# An antibody Fv against an ArsC family reductase

The site on this ArsC family reductase from a Xanthomonadales bacterium poses a problem of mixed chemistry. Lysines and an arginine lie among aspartates, a hydrophobic helix face and exposed backbone. A binder must repay the cost of stripping water from the polar groups while fitting the nonpolar surface between them.

Target sequence: MKIFGIKNCDKIKKTILWCAQNQRMCYFHDYRVDGTDEELLNHFLKQHPLEELINKKSTTWRNLSDHEKSNLNKNLVINNPTLLIRPIVENNGEITIGFFPEKW

Starting Fv: VH: QVQLVQSGAEVKKPGSSVKVSCKASGGIFRNSALSWVRQAPGQGLEWMGGIIVRIDEINYAQKFQGRVTITADESTSTAYMELSSLRSEDTAVYYCARLNSKIKAFAFWGQGTLVTVSS VL: DIVMTQSPDSLAVSLGERATINCKSSQSFSDPELIAIDLAWYQQKPGQPPKLLIYWASMRHSGVPDRFSGSGSGTDFTLTISSLQAEDVAVYYCQQDDNDIYTFGQGTKVEIK

Modelled complex:
């Protein structure tokens, strides 16, 4: 089970704690350290449209211009990885957006 | 496998500065969260600060704020720690350590650099 | 910055006996069960850099013998060596990650009695 997000996010800590409590093999991908390249983003896009991947409550989103918000694209996310929602969880090939342990 | 190799031991006078290097190999340097940890003789480990290379985010322990500068050079895969206004109590072994982001813990450590501050 | 307090400062244990080291965090979270995710244990032998033993309070790092285990919740954590071996003579440190600010405990020296 692979967990994608930001180390300091409480929902990420909850997801990791859930893994430990359920004795699951989990690996964390930190957007700030490990990055968000095009290959990773294309992997998410196979199951979810780009708009579902965006954390519109983030400071990064709020600081975007109206033009940038209207022209959301892969390169914008690659250059601003904190736009991505957290957690994103991959389990047995299935990608979930947000904290939904019932799906894992 | 990630390896961290530090610069050699140094002898410094009080009031001077020291800059210790930490060269990384065996991984992607831009995917590094690196920290500096010191240990005075017979004393415990003391975290000084760290850098997230990809986003150039630097954090310092409150005790060292204003005296320590942490930098990284992606072209040489090398992190640096500079400590200014040295005092005799700054005599210590200085370690660099790399966070394993998958487990959120310092799994990789340099060999340490002895810095001796004496008149 | 948070404070990590270990007890005891030193511990003498007979070969093959159980060693227990405690660590207390000064951290005050609204959700204290999440503190464990930020807790690690390290072993350091003389003249060597520290070695990671335990992460997420209870998970053994790769290559760490089964006699090492971590437990605890809230602000109170324990490292246990179930059957002390000669090679386990070292200083042990707990460490907490508080939003990219890290703090080590003062250390616990473990010796053969």
């Amino acid at each position: 089970m692979k967990i994608f997000g930001i180390k300091n996010c409480d929902k990420i800590k909850k997801t990791i704690l859930w893994c430990a409590q359920n004795q699951r093999m989990c690996y964390f991908h930190d957007y700030r350290v490990d990055g968000t390249d095009e290959e990773l983003l294309n992997h998410f896009l196979k199951q979810h449209p780009l708009e579902e991947l965006i954390n519109k409550k983030s400071t990064t989103w709020r600081n975007l211009s109206d033009h940038e918000k209207s022209n959301l694209n892969k390169n914008l996310v690659i250059n601003n990885p904190t736009l991505l929602i957290r957690p994103i969880v991959e389990n047995n090939g299935e990608i979930t957006i947000g904290f939904f342990p019932e799906k894992w | 496998q990630v390896q961290l190799v530090q610069s050699g031991a140094e002898v410094k006078k009080p009031g001077s500065s020291v800059k210790v290097s930490c060269k990384a190999s065996g991984g992607i340097f831009r995917n590094s969260a690196l920290s500096w940890v010191r240990q005075a003789p017979g004393q415990g480990l003391e975290w000084m600060g760290g850098i997230i290379v990809r986003i150039d985010e630097i954090n310092y322990a409150q005790k060292f704020q204003g005296r320590v500068t942490i930098t990284a050079d992606e072209s040489t895969s090398t992190a640096y720690m500079e400590l200014s206004s040295l005092r005799s109590e700054d005599t210590a072994v200085y370690y660099c350590a790399r966070l394993n982001s998958k487990i959120k813990a310092f799994a990789f450590w340099g060999q340490g650099t002895l810095v001796t501050v004496s008149s | 910055d948070i404070v990590m307090t270990q007890s005891p400062d030193s511990l003498a244990v007979s070969l093959g006996e159980r060693a227990t080291i405690n660590c207390k965090s000064s951290q005050s979270f609204s959700d204290p069960e999440l503190i464990a995710i930020d807790l690690a244990w390290y072993q350091q032998k003389p003249g060597q850099p520290p070695k990671l033993l335990i992460y997420w309070a209870s998970m053994r790092h790769s290559g760490v013998p089964d006699r090492f285990s971590g437990s605890g919740s809230g602000t109170d954590f324990t490292l246990t060596i179930s059957s002390l071996q000669a090679e386990d003579v070292a200083v042990y440190y707990c460490q907490q990650d508080d939003n990219d600010i890290y703090t080590f405990g003062q250390g616990t020296k473990v010796e053969i009695k």

All structures are computed, and every verdict on binding comes from a prediction of the interface rather than a measurement. Numbering is sequential along each chain. Binder residues carry the prefix VH or VL, and unprefixed residues belong to the target. Each design is built on the current lead, initially the starting Fv.

## The strand edge, lysine-rich region and helix face

If VH Lys102Glu + VL Met59Tyr is introduced, binding is predicted to be better than that of the starting Fv. In CDR-H3, VH Glu102 keeps the lysine's backbone-to-backbone hydrogen bond with Phe28, and its charge may better suit this basic surface. In CDR-L2, VL Met59 has no stable contact, whereas tyrosine rests against Ala20 and hydrogen-bonds to the backbone of Ala20 and Arg24. Either mutation could be responsible, and both enter the current lead.

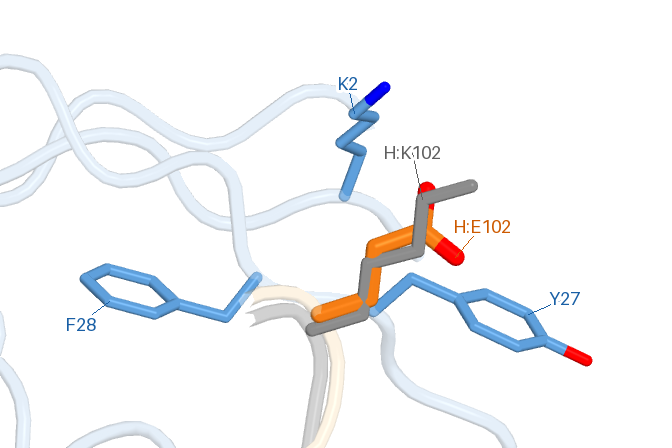
VH Lys102Glu near Lys2, Tyr27 and Phe28, with the old side chain in gray, the new one in orange and target residues in blue. Throughout, dashed lines are the polar contacts of just the one model drawn; the text goes by what most predictions agree on, which may be fewer bonds.

Against the current lead, VL Asp100Gly + VL Tyr102Phe loses heavily on predicted affinity. In CDR-L3, VL Asp100 forms salt bridges with Lys7 and Arg32 and a hydrogen bond with Asn8, while VL Tyr102 hydrogen-bonds to Lys7. The variant has no reliable modelled pose, plausibly because it lacks both the carboxylate and the hydroxyl.

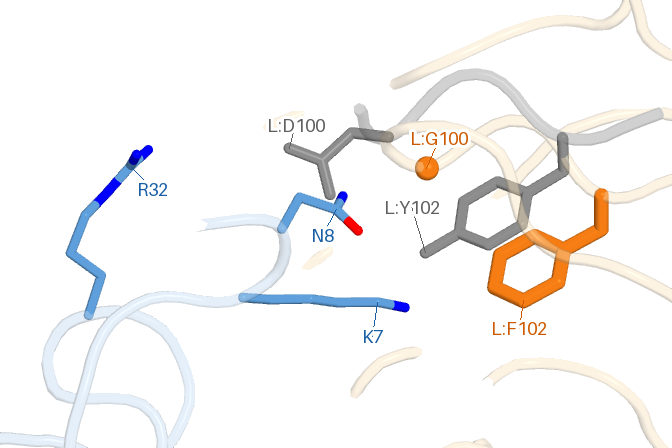
VL Asp100Gly + VL Tyr102Phe near Lys7, Asn8 and Arg32.

The predicted effect of VL Leu34Lys + VL Tyr59His is weaker engagement of the target. VL Leu34, in CDR-L1, lies against Asp10, Lys13 and Lys14. Lysine loses these contacts, perhaps repelled by its basic neighbours. VL His59 still touches Ala20 but keeps only the backbone hydrogen bond to Arg24.

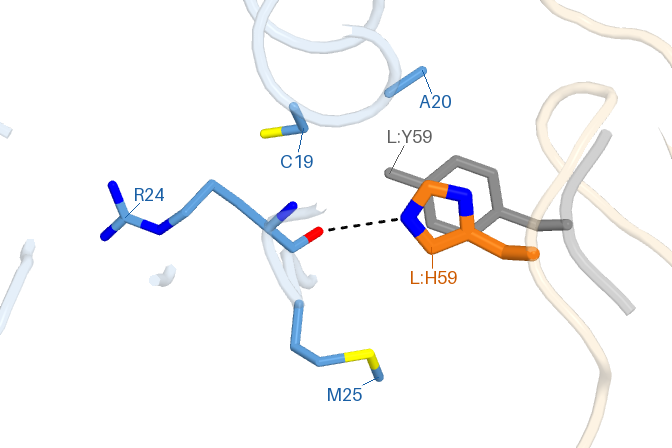
VL Tyr59His near Cys19, Ala20, Arg24 and Met25.

Given VH Asn31Trp + VL Ile37Trp, the Fv is expected to bind worse. In CDR-H1, VH Trp31 loses the asparagine's contact with Asp34. VL Trp37 keeps Lys13 and Ile16, gives up Leu17, reaches Phe28 and hydrogen-bonds to the Lys7 backbone. VH Ser101 meanwhile loses its hold on Val33 and Asp34, suggesting that the added bulk disturbs the fit despite the new contacts.

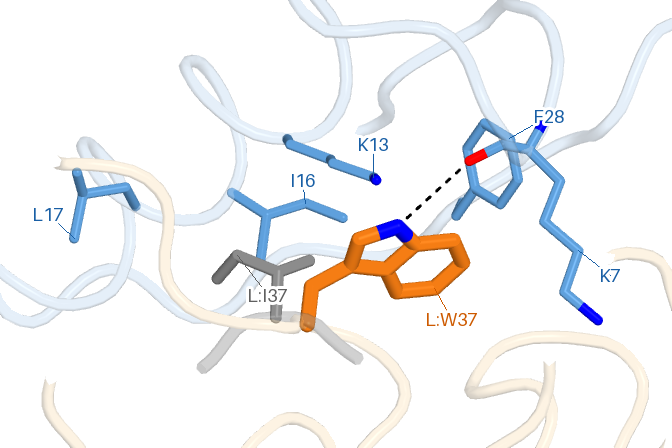
VL Ile37Trp among Lys7, Lys13, Ile16, Leu17 and Phe28.

## The CDR-H3 contact patch and its neighbours

One would expect VH Ser101Thr + VH Glu102Gly + VL Phe29His + VL Ile37Ala to bind far more weakly than the current lead. No dependable pose emerges. Glycine may loosen the backbone that pairs with Phe28, and alanine shortens a side chain lying on Lys13, Ile16 and Leu17, but the four mutations cannot be separated here.

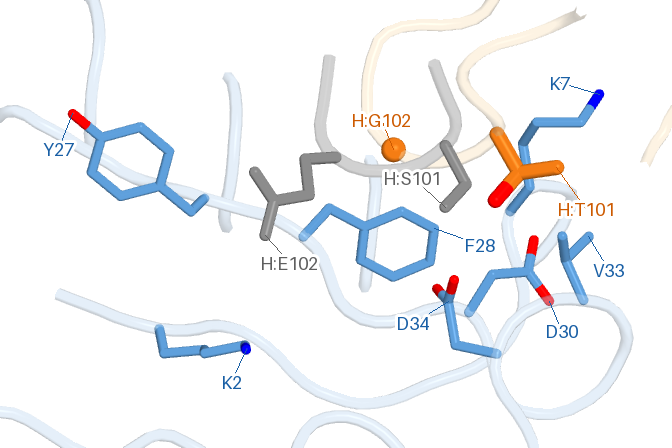
VH Ser101Thr + VH Glu102Gly, laid onto the earlier pose near Phe28, Val33 and Asp34.

For VH Ser101Thr + VL Phe29His alone, we would expect stronger binding than the current lead's. VH Thr101 stays against Val33, though without serine's hydrogen bond to Asp34. VL Phe29 only grazes Lys13, whereas histidine hydrogen-bonds to Asp10. Both mutations are carried forward, and the preceding loss now points to VH Gly102, VL Ala37 or their combination with the others.

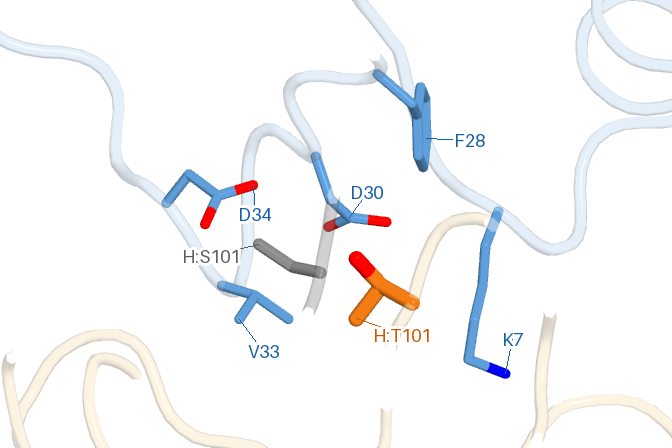
VH Ser101Thr near Lys7, Phe28, Val33 and Asp34.

If VH Glu102Ile + VL Asp100Leu is made, binding is likely to be much poorer. Two acids become hydrocarbons: VH Glu102, which contacts Phe28 and bonds to its backbone, and VL Asp100, the partner of Lys7, Arg32 and Asn8. The variant cannot be placed with confidence, consistent with this basic surface needing counter-charges.

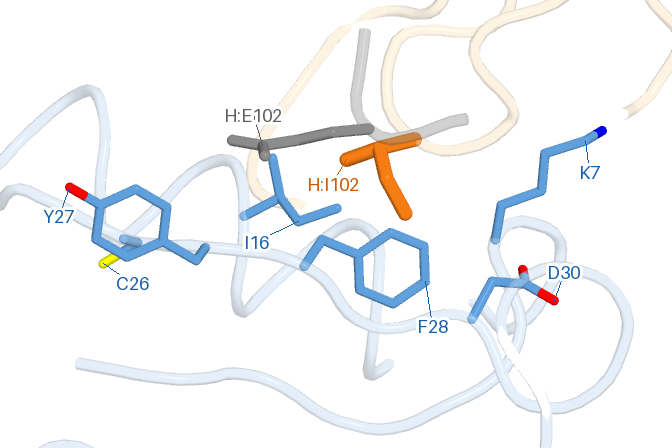
VH Glu102Ile, laid onto the earlier pose near Cys26, Tyr27 and Phe28.

## Around Arg32, Val33 and Asp34

Against the current lead, VH Ser32Asn + VH Ala33Gly loses badly on predicted affinity and yields no trustworthy pose. Both original residues only brush Val33, so direct contacts do not explain the loss. They may instead support the shape of CDR-H1.

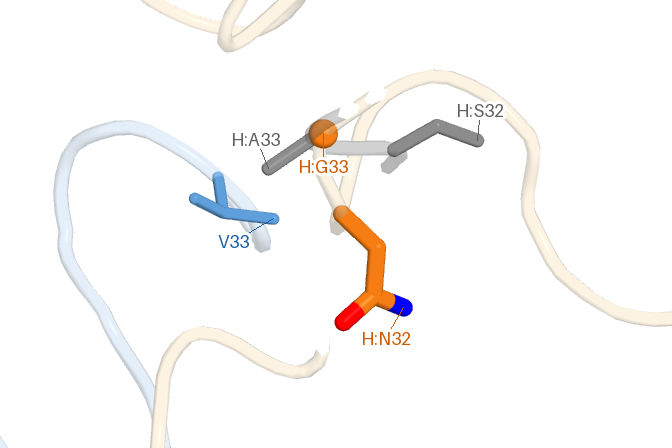
VH Ser32Asn + VH Ala33Gly, laid onto the earlier pose beside Val33.

With VH Asn31Arg + VH Ile55Tyr + VH Thr101Asp + VL Tyr59Val, predicted engagement falls sharply. VH Arg31 gains a salt bridge with Asp34, while VH Tyr55 and VL Val59 keep their predecessors' contacts with Arg32 and Ala20, respectively. VH Asp101, however, trades packing on Val33 for a negative charge close to Asp34. That repulsion is a plausible contributor, as is the lost bond from VL His29 to Asp10.

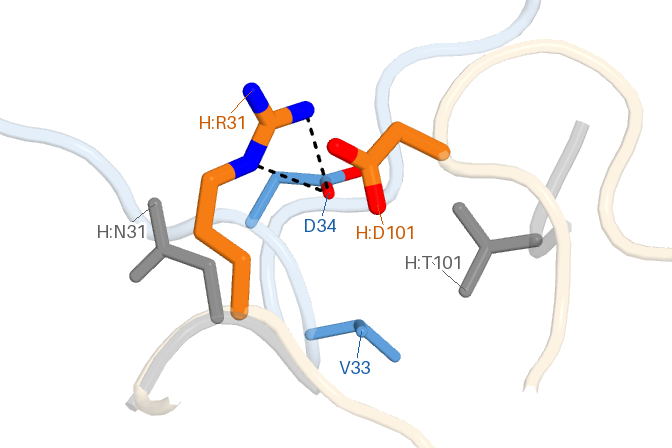
VH Thr101Asp + VH Asn31Arg near Val33 and Asp34.

If the Fv is given VH Arg54Asp + VH Ile55Tyr + VL His29Arg + VL Asp97Tyr, it is predicted to bind far worse, and its pose is unresolved. In CDR-H2, VH Arg54 hydrogen-bonds to the backbone of Val33 and Asp34. Aspartate cannot donate such bonds and would bring like charge toward Asp34. VL Tyr97 also cannot replace the salt bridge to Lys7, and the contacts of VH Ile55 with Arg32 and VL His29 with Asp10 are put at risk.

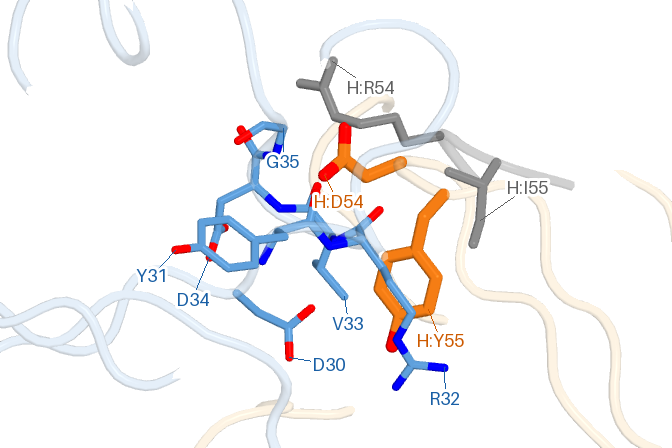
VH Arg54Asp + VH Ile55Tyr, laid onto the earlier pose near Arg32, Val33, Asp34 and Gly35.

One would expect VH Glu57Thr + VL Tyr59Ile to bind much more weakly than the current lead. The short, neutral VH Thr57 scarcely reaches Arg32, with which glutamate forms a salt bridge, and VL Ile59 loses tyrosine's contact with Ala20. The pose shifts and VL Asp100 also parts from Arg32, depriving it of both acidic partners.

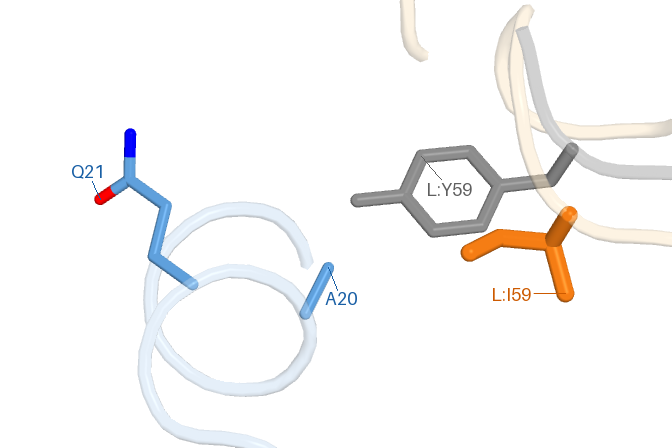
VL Tyr59Ile near Ala20 and Gln21.

## The surface between Lys7, Phe28 and the helix

For VH Thr101Glu + VH Lys104Tyr, we would expect weaker binding than the current lead's. VH Lys104 bonds to the Lys7 backbone but sits near the like charges of Lys7 and Lys13. Tyrosine removes that charge, contacts Lys7, Phe28, Asp30 and Val33, and hydrogen-bonds to Asp34 and the Asp30 backbone. Yet VH Glu101 again puts an acid beside Asp34, and VL Tyr102 loses its bond to Lys7. These costs may outweigh the gains.

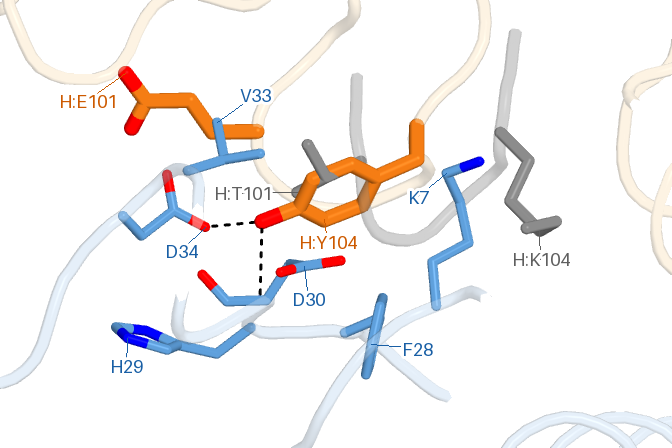
VH Lys104Tyr + VH Thr101Glu near Lys7, Phe28, Asp30, Val33 and Asp34.

If VH Lys104Thr + VL Ala36Phe + VL Ile37Ala + VL Asp38Glu is introduced, binding is likely to be better. VH Thr104 fits against Lys7 and Phe28 without a repelling charge. VL Phe36 covers Leu17 and Ala20, where alanine has no lasting contact, and so may compensate for VL Ala37, which keeps Lys13 and Ile16 but releases Leu17. VL Glu38 retains the salt bridge to Lys13 and also packs against it. Elsewhere, VH Glu102 gains a salt bridge with Lys2, while VL His29 loses its bond to Asp10. No single mutation can be credited, and all four join the current lead.

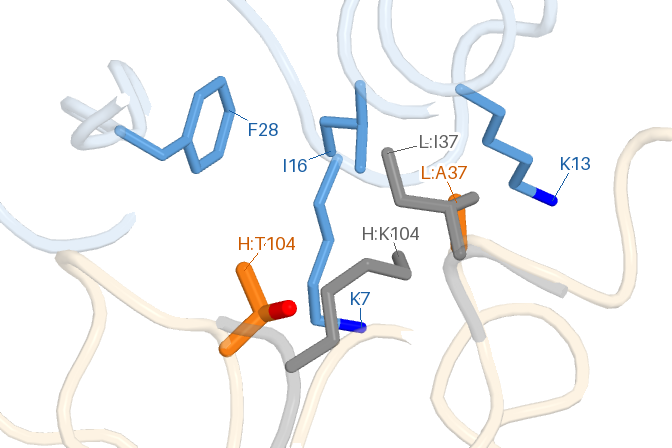
VH Lys104Thr + VL Ile37Ala near Lys7, Lys13, Ile16 and Phe28.

Against the current lead, VH Ile52Phe + VL Ser30Ala loses heavily on predicted affinity. VH Phe52 touches Arg32 and Val33 just as isoleucine does, and neither residue at VL 30 has a persistent target contact. VH Ala33 and VH Thr101 both lose contact with Val33, however, suggesting that the larger ring displaces its neighbours.

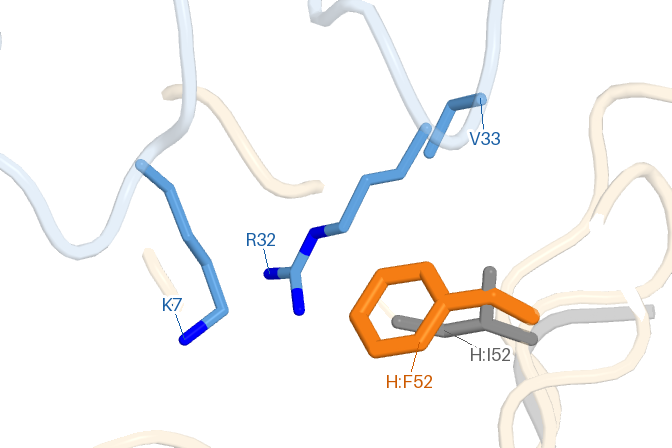
VH Ile52Phe near Lys7, Arg32 and Val33.

The predicted effect of VL Glu38Asp + VL Asp97Pro is greatly reduced engagement. VL Asp38 only skims Asn8 and Lys13, and VL Pro97 contacts Asn8 in place of the salt bridge to Lys7. Two ion pairs are thus lost. Aspartate at VL 38 does pair with Lys13 in earlier leads, so its shorter reach is an incomplete explanation, and proline may reshape CDR-L3.

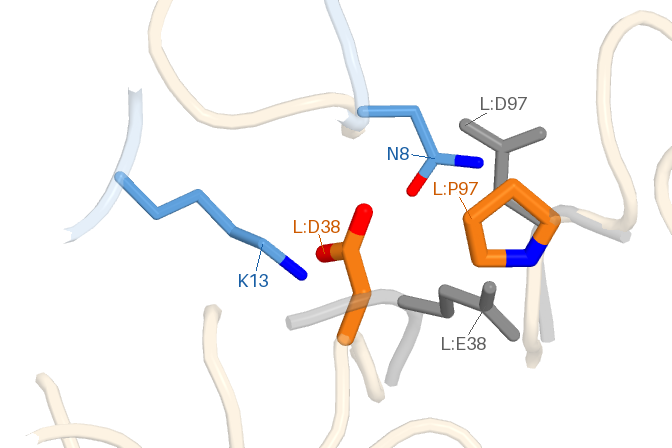
VL Glu38Asp + VL Asp97Pro near Asn8 and Lys13.

Given VH Thr101Met + VL Ser30Thr + VL Phe36Ile + VL Tyr102Phe, the Fv is expected to bind far worse. VH Met101 spreads across Lys7, Phe28, Asp30 and Val33 but lacks the hydrogen bond to Asp34 that threonine makes in the current lead. The adjacent VH Glu102 loses both its Lys2 salt bridge and its backbone pairing with Phe28. VL Ile36 keeps Leu17 but not Ala20, VL Phe102 cannot hydrogen-bond to Lys7, and VL 30 stays uninvolved. Broader nonpolar contact apparently does not repay these losses.

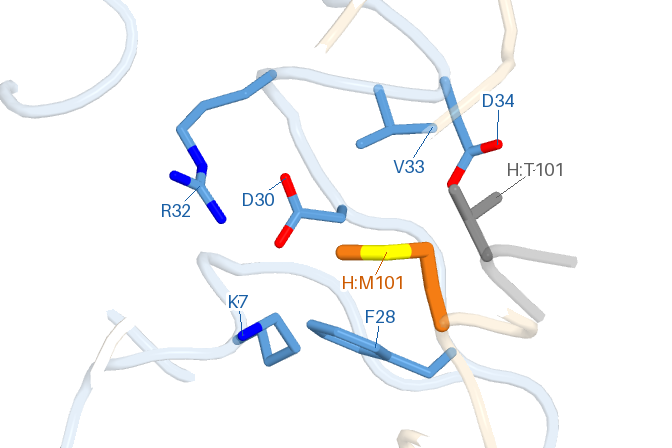
VH Thr101Met near Lys7, Phe28, Asp30, Val33 and Asp34.

## The assembled interface

The best design carries VH Ser101Thr + VH Lys102Glu + VH Lys104Thr + VL Phe29His + VL Ala36Phe + VL Ile37Ala + VL Asp38Glu + VL Met59Tyr. It is predicted to bind far better than the starting Fv, and its interface is modelled with confidence.

Final Fv: VH: QVQLVQSGAEVKKPGSSVKVSCKASGGIFRNSALSWVRQAPGQGLEWMGGIIVRIDEINYAQKFQGRVTITADESTSTAYMELSSLRSEDTAVYYCARLNTEITAFAFWGQGTLVTVSS VL: DIVMTQSPDSLAVSLGERATINCKSSQSHSDPELIFAELAWYQQKPGQPPKLLIYWASYRHSGVPDRFSGSGSGTDFTLTISSLQAEDVAVYYCQQDDNDIYTFGQGTKVEIK

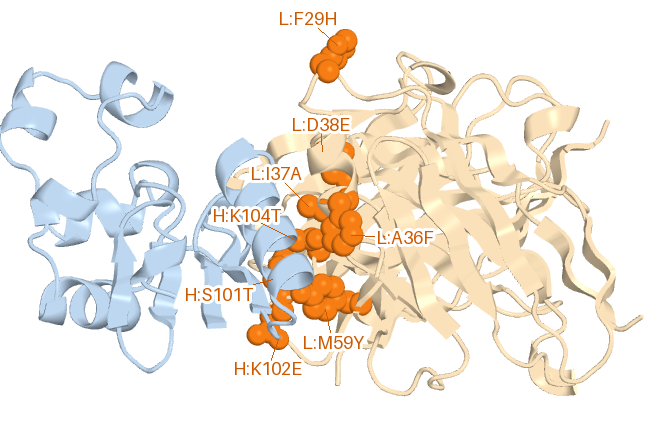
The whole final complex, with the target in pale blue, the Fv in pale orange and side chains that differ from the start as orange spheres.

## What the target wants

Because the mutations come in groups, preferences at single positions are inferences. The predictions favor acids facing the target's basic residues: VL Asp97 and VL Asp100 at Lys7, VH Glu57 and VL Asp100 at Arg32, VL Glu38 at Lys13, and VH Glu102 at Lys2. They also favor hydrogen bonds from VL Tyr102 to Lys7, from VH Arg54 to the backbone of Val33 and Asp34, from VL Tyr59 to the backbone around Ala20, and between the backbones of VH Glu102 and Phe28.

The helix face suits nonpolar side chains, with VL Leu34 along Lys13 and Lys14, and VL Phe36 beside a small VL Ala37 over Ile16, Leu17 and Ala20. Compact, neutral threonines suit VH 101 and VH 104, and VH Ile52 fits against Arg32 and Val33.

The predictions disfavor removing the paired acids, placing an acid near Asp34 or a lysine among the target's lysines, and altering VH Ser32 and VH Ala33 together. Added bulk at VH 52, VH 101 or VL 37 appears only in designs with weaker predicted binding, even where it makes new contacts.